A methionine on one of the target's helices stood out at the binding site, flanked by other nonpolar side chains, with a polar, largely acidic patch farther along the surface. The target was an SRPBCC domain-containing protein from Pinibacter, and the binder was a helical minibinder of 76 residues. All structures and binding outcomes described here were computed predictions, and none was measured in an experiment.

Target sequence: MERGTIKKSIDVKAPASKVWNVLTQDKFNRIWYAAFMEGSYAVTDWQQGSKVTFLDGDKNGVFGKIVELKPNEKISMRYEGVVENGQETTTSDDAKQWIGATEIYSLSNTNGNTSILVELEGPVKFMEMCTPLWDKALQKIKGLSEE

Starting binder sequence: NSFLEKLGFSKEQQEMLRSNKKYYKKEFEESGDEENAAKFDDSDDISEEELEKLLEFMKEHYPLQYRFLMKYLEDR

In the starting design that methionine, target Met129, was covered by binder Met16, Phe68, Leu69 and Tyr72. The binder's fifth helix made most of the contacts, while its second helix lay against target Val124, Lys125 and Glu128. Each mutant was built on the best design so far and compared with it, and every replacement was in the binder.

## Mutant 1: position 63

With isoleucine in place of Pro63, predicted affinity decreased sharply. At the start of the fifth helix, the isoleucine kept the proline's contact with target Glu84 and added a backbone hydrogen bond to target Asp94, plausibly through the amide hydrogen that proline lacks. Binder Leu64, however, shifted from target Trp98 and Phe126 toward Asn60, Val82 and Asp94, and binder His61 stopped packing against target Asp93. Losing the aromatic contacts may have outweighed the new bond.

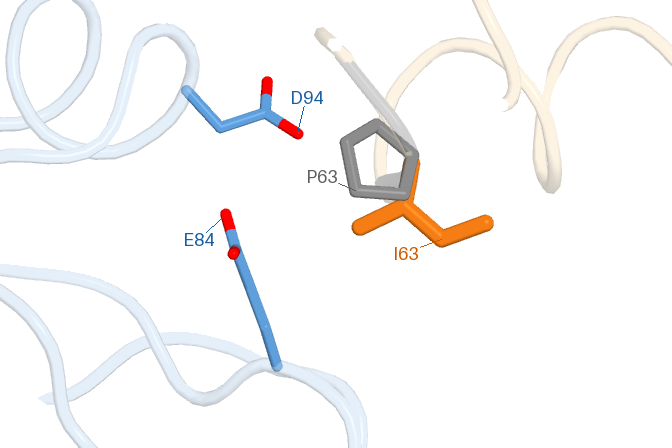
Isoleucine in place of Pro63, with the old side chain in gray, the new one in orange, and target Glu84 and Asp94 in blue. Only one of the repeated predictions is pictured each time, with dashes for its possible hydrogen bonds; some don't hold up in repeat predictions, and the text doesn't count them.

## Mutant 2: positions 27, 63, 65 and 68

This mutant had phenylalanine in place of Glu27, valine in place of Pro63 and alanine in place of both Gln65 and Phe68, and was expected to be a much weaker binder. It could not be placed reliably on the target. Gln65 had hydrogen-bonded to target Gln97, and Phe68 had rested among target Phe36, Met37, Phe126, Met129, Cys130 and Leu133. Trimming both may have removed too much of the interface, although no replacement was tested separately.

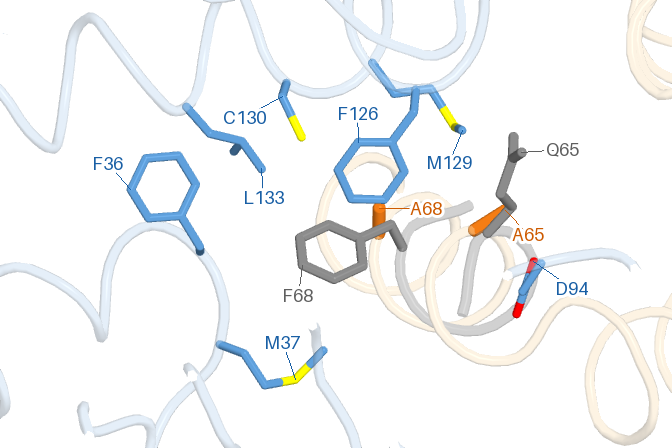
Alanine in place of Phe68 and Gln65, with target residues including Phe36, Phe126 and Met129.

## Mutant 3: positions 23, 62, 64 and 68

Histidine in place of Tyr23, glutamine in place of Tyr62, phenylalanine in place of Leu64 and methionine in place of Phe68 together caused a large decrease in predicted affinity. All the original residues had touched the target: Tyr23 at its Val124 and Lys125, Tyr62 at its Asp93, Asp94 and Gln97, and Leu64 and Phe68 on its nonpolar surface. No dependable complex emerged, so the loss could not be traced to any one of them.

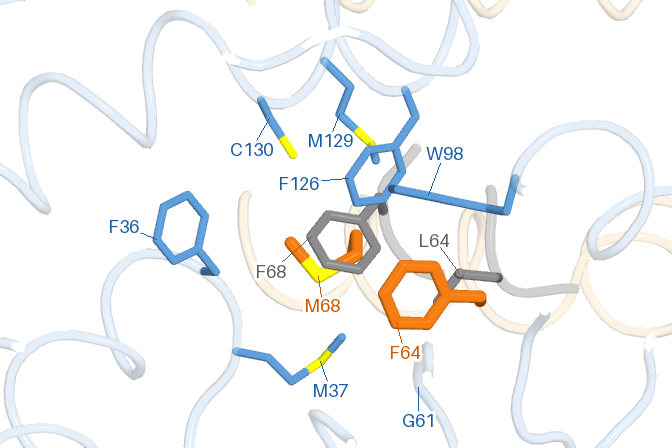
Phenylalanine in place of Leu64 and methionine in place of Phe68, with target residues including Trp98, Phe126 and Met129.

## Mutant 4: positions 20, 27, 68 and 72

With glutamine in place of Asn20, valine in place of Glu27, alanine in place of Phe68 and phenylalanine in place of Tyr72, predicted affinity was essentially unchanged. Gln20 settled against target Lys125, Val27 made no lasting contact, and Phe72 still met target Met129. Ala68 reached only target Phe126 and Met129, and binder Leu64 again left target Trp98 and Phe126. Either the large ring at position 68 was dispensable or other replacements offset its loss. The starting design was retained.

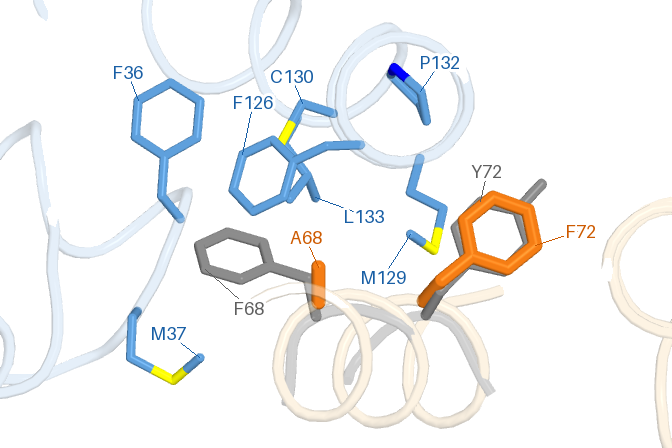
Alanine in place of Phe68 and phenylalanine in place of Tyr72, with target residues including Phe126, Met129 and Pro132.

## Mutant 5: positions 19, 20, 65 and 68

A design carrying threonine in place of Ser19, phenylalanine in place of Asn20, asparagine in place of Gln65 and methionine in place of Phe68 was expected to be a far weaker binder. Its position on the target was uncertain. Ser19 and Gln65 had formed hydrogen bonds to target Lys125 and Gln97, respectively. Such bonds depend on reach and angle, so even these conservative polar replacements may have disturbed them.

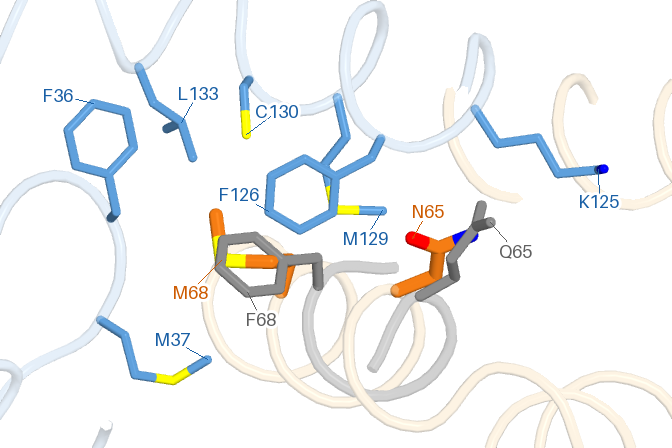
Methionine in place of Phe68 and asparagine in place of Gln65, with target residues including Lys125, Phe126 and Met129.

## Mutant 6: position 20

With leucine in place of Asn20, predicted affinity increased. The asparagine, on the second helix, had only grazed target Lys125, whereas the leucine packed against it. Binder Pro63 also gained a contact with target Asp94. Lysine carries its charge at the end of a long hydrocarbon stem, and leucine probably suited that stem better than a short polar amide did. This mutant became the best design so far.

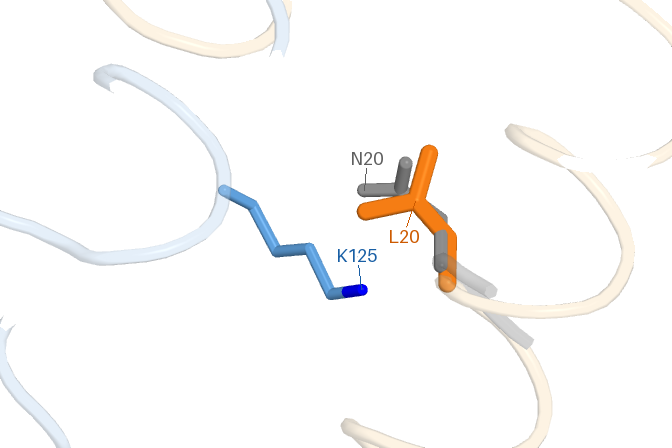
Leucine in place of Asn20, with target Lys125.

## Mutant 7: positions 27, 63, 67 and 68

The next mutant had leucine in place of Glu27, isoleucine in place of Pro63, lysine in place of Arg67 and alanine in place of Phe68, and was expected to be a stronger binder. Lys67 kept the arginine's salt bridge to target Asp56, added one to target Asp58 and reached target Met37. Ile63 lay against target Asn60 and Glu84, with a backbone hydrogen bond to target Asp94. Ala68 touched only target Phe126 and Met129, and Leu27 gave up target Met1 for a glancing contact with Gln97.

Elsewhere, binder Tyr23 gained a hydrogen bond to target Gln97, while binder His61 lost contacts around target Asp93 and Asp94. Binder Leu64 left target Phe126 but, unlike in mutant 1, held on to Trp98. Isoleucine at position 63 had been harmful alone, so its effect may have depended on its neighbors. No single replacement could be credited, and all four were carried forward with Leu20.

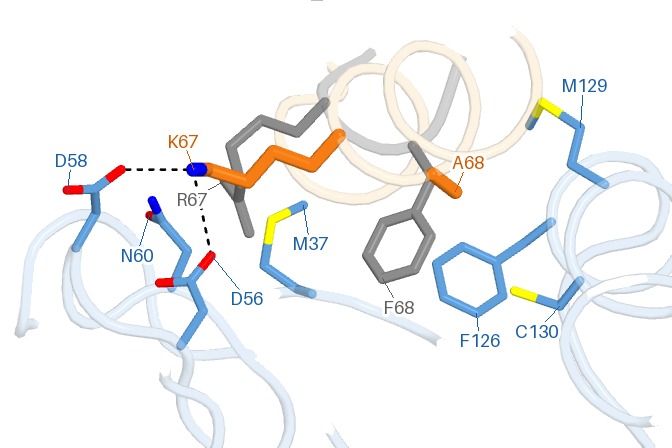
Alanine in place of Phe68 and lysine in place of Arg67, with target residues including Asp56, Asp58, Phe126 and Met129.

## Mutant 8: position 75

Glutamate in place of Asp75 left predicted affinity about the same. In the binder's terminal loop, the aspartate had only brushed target Ala35, Leu133 and Lys136, while the longer glutamate rested on Leu133 and formed a salt bridge with Lys136. An ion pair on a flexible edge may barely repay the water and mobility it gives up. The replacement was not kept.

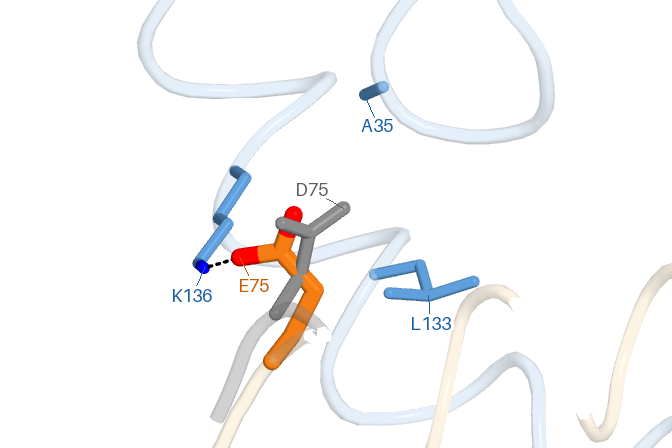
Glutamate in place of Asp75, with target Ala35, Leu133 and Lys136.

## Mutant 9: positions 19, 27, 63 and 64

With aspartate in place of Ser19, serine in place of Leu27, histidine in place of Ile63 and lysine in place of Leu64, predicted affinity decreased steeply. The mutant had no well-defined binding mode. Leu64 had nestled among target Asn60, Gly61, Val82, Asp94 and Trp98, where a charged group could be costly to bury. That was one plausible cause, and changing Ser19, the hydrogen-bond partner of target Lys125, was another.

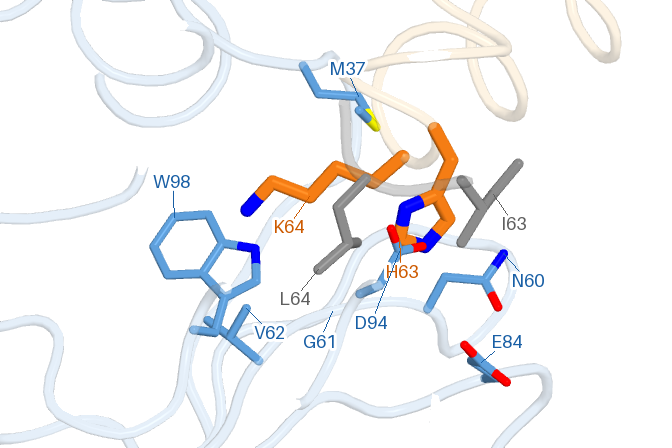
Lysine in place of Leu64 and histidine in place of Ile63, with target residues including Asn60, Glu84, Asp94 and Trp98.

## Mutant 10: positions 45, 63, 65 and 68

Glutamate in place of Asp45, lysine in place of Ile63, leucine in place of Gln65 and glutamine in place of Ala68 gave a design expected to be a weaker binder. Glu45 had no steady target contact. Lys63 kept the backbone bond to target Asp94 but traded its packing for a hydrogen bond to target Asn85, and Gln68 bonded to the backbone of target Phe36. Leu65 lay against target Lys125, Phe126 and Met129 but could not hydrogen-bond to Gln97. The new contacts apparently did not make up for those lost.

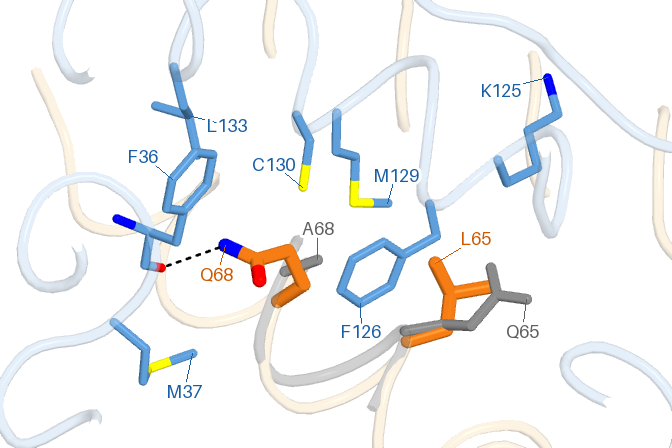
Leucine in place of Gln65 and glutamine in place of Ala68, with target residues including Phe36, Lys125, Phe126 and Met129.

## Mutant 11: positions 67, 68, 69 and 72

Arginine in place of Lys67, phenylalanine in place of Ala68, valine in place of Leu69 and phenylalanine in place of Tyr72 greatly decreased predicted affinity. Arg67 preserved the salt bridges to target Asp56 and Asp58, and Phe68 recovered its broad nonpolar contacts. Val69 still touched target Met129, but Phe72 scarcely did so and lost target Pro132. Binder Met16, Gln65 and Lys71 also lost their interactions with target Glu128, Gln97 and Leu133, respectively. The combination may have reseated the helix, filling one patch at the expense of its surroundings.

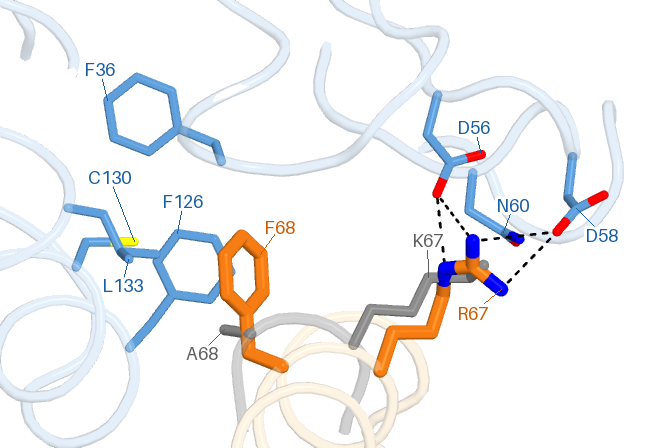
Arginine in place of Lys67 and phenylalanine in place of Ala68, with target residues including Phe36, Asp56, Asp58 and Phe126.

## Mutant 12: position 23

With glutamine in place of Tyr23, the design was expected to be a much weaker binder. The tyrosine had laid its ring against target Val124 and Lys125 and hydrogen-bonded to target Gln97. The glutamine touched only target Met1 and Lys125, and binder Gln65 lost its own bond to Gln97 as well. The rigid ring and its hydroxyl probably helped organize this polar cluster.

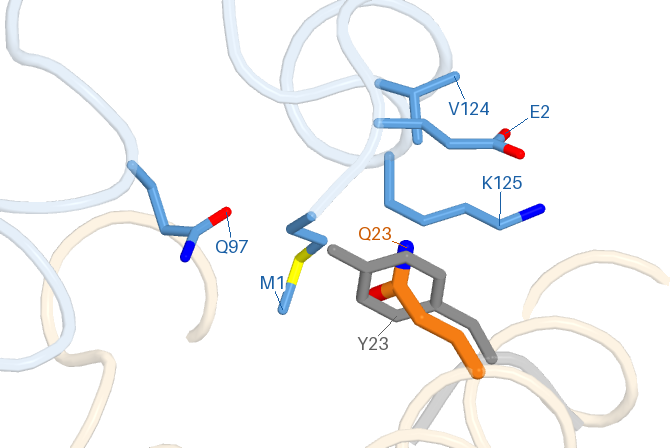
Glutamine in place of Tyr23, with target Met1, Glu2, Gln97, Val124 and Lys125.

## Mutant 13: position 65

Asparagine in place of Gln65 produced a large decrease in predicted affinity. No trustworthy arrangement of the complex was obtained, so the new contacts were unknown. Asparagine carries the same amide on a chain one carbon shorter, which suggested that glutamine's full length was needed to reach target Gln97.

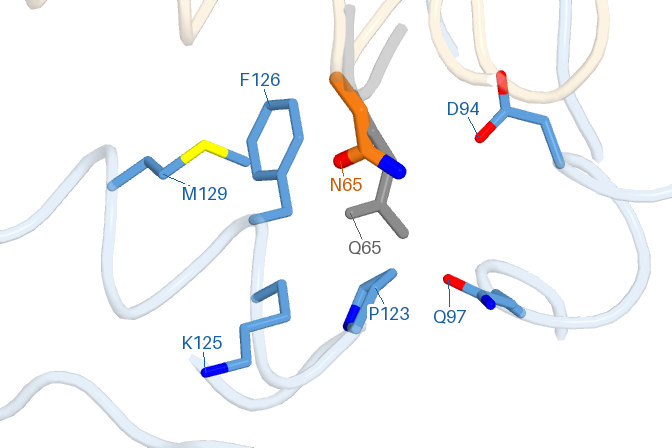
Asparagine in place of Gln65, overlaid on the earlier design's pose, with target residues including Gln97, Lys125 and Phe126.

## Mutant 14: position 65

With tryptophan in place of Gln65, predicted affinity decreased greatly. The tryptophan kept a hydrogen bond to target Gln97 and added packing against target Pro123, Lys125, Phe126 and Met129. However, binder Tyr23 left target Val124, binder His61 lost its hydrogen bond to target Asp93, and binder Leu64 left target Trp98. The bulky ring seemed to win its contacts by displacing others, and a bond to Gln97 was evidently not enough.

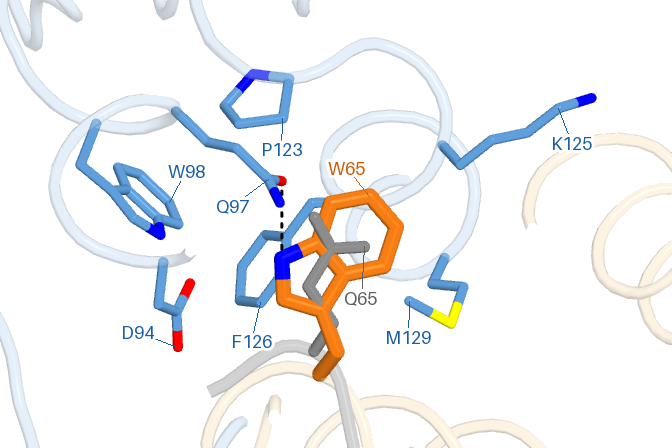
Tryptophan in place of Gln65, with target residues including Gln97, Trp98, Pro123 and Phe126.

## Mutant 15: positions 16, 62, 65 and 72

A mutant with leucine in place of Met16, glutamine in place of Tyr62, phenylalanine in place of Gln65 and glutamate in place of Tyr72 was expected to be a far weaker binder. Its placement on the target was unresolved. Met16 and Tyr72 had covered target Met129, while Tyr62 and Gln65 had engaged target Gln97, so both the nonpolar and the polar parts of the interface may have suffered.

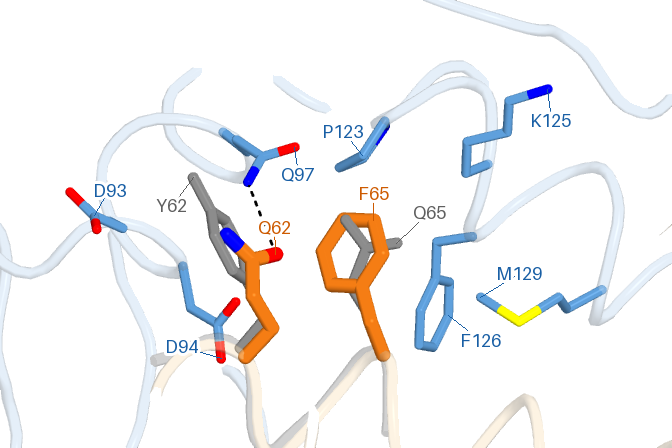
Phenylalanine in place of Gln65 and glutamine in place of Tyr62, with target residues including Asp93, Asp94, Gln97 and Phe126.

## Mutant 16: position 69

Isoleucine in place of Leu69 sharply decreased predicted affinity. Both side chains touched target Met129, so the local contact did not explain the result. Binder Tyr23 and Gln65, however, lost their hydrogen bonds to target Gln97, and binder Lys67 left target Met37. Isoleucine branches closer to the backbone than leucine and may have nudged the helices out of position.

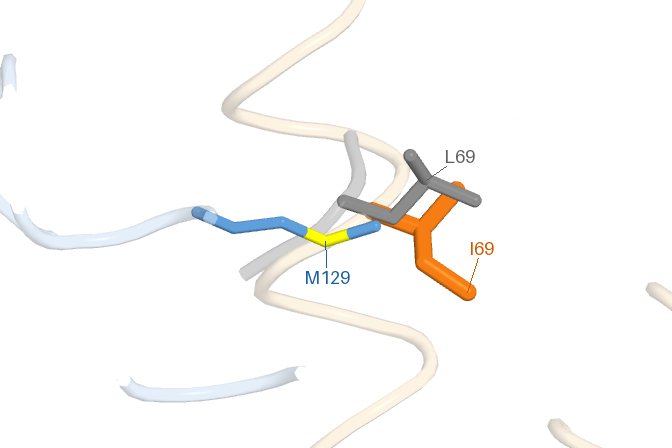
Isoleucine in place of Leu69, with target Met129.

## The final design and the target's preferences

The best design overall was mutant 7, which was expected to be a much stronger binder than the starting design. It carried leucine in place of both Asn20 and Glu27, isoleucine in place of Pro63, lysine in place of Arg67 and alanine in place of Phe68.

Final binder sequence: NSFLEKLGFSKEQQEMLRSLKKYYKKLFEESGDEENAAKFDDSDDISEEELEKLLEFMKEHYILQYKALMKYLEDR

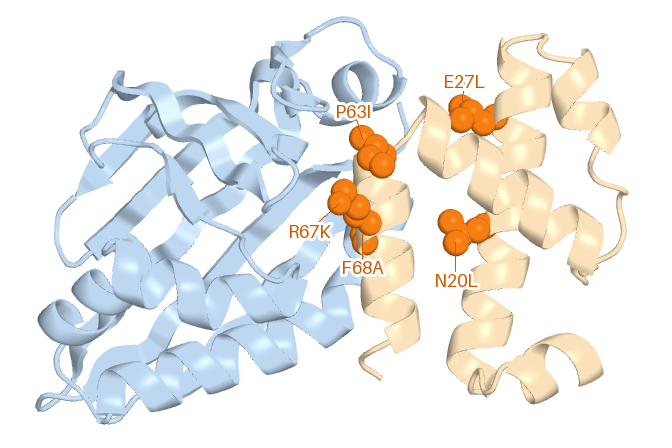
The whole final complex, with the target in pale blue, the binder in pale orange and the side chains that differ from the start as orange spheres.

The predictions favored a binder whose fifth helix presented an aliphatic Leu64 to target Val82 and Trp98, a positive charge at position 67 to target Asp56 and Asp58, and Leu69 and Tyr72 to target Met129. Alanine sufficed at binder position 68, and Ile63 was favored only as part of a combination. On the second helix, they favored a nonpolar Leu20 against target Lys125. They also favored binder Tyr23 and Gln65 as hydrogen-bond partners of target Gln97, and every mutant that altered either one had lower predicted affinity.

The predictions disfavored shorter, bulkier or nonpolar side chains at binder position 65, removal of the tyrosine at position 23, branching next to the backbone at position 69 and, less certainly, a charge at position 64. Extra contacts at the edge or from larger side chains were no guarantee of higher predicted affinity, which seemed to depend more on preserving the fit around target Gln97 and Trp98.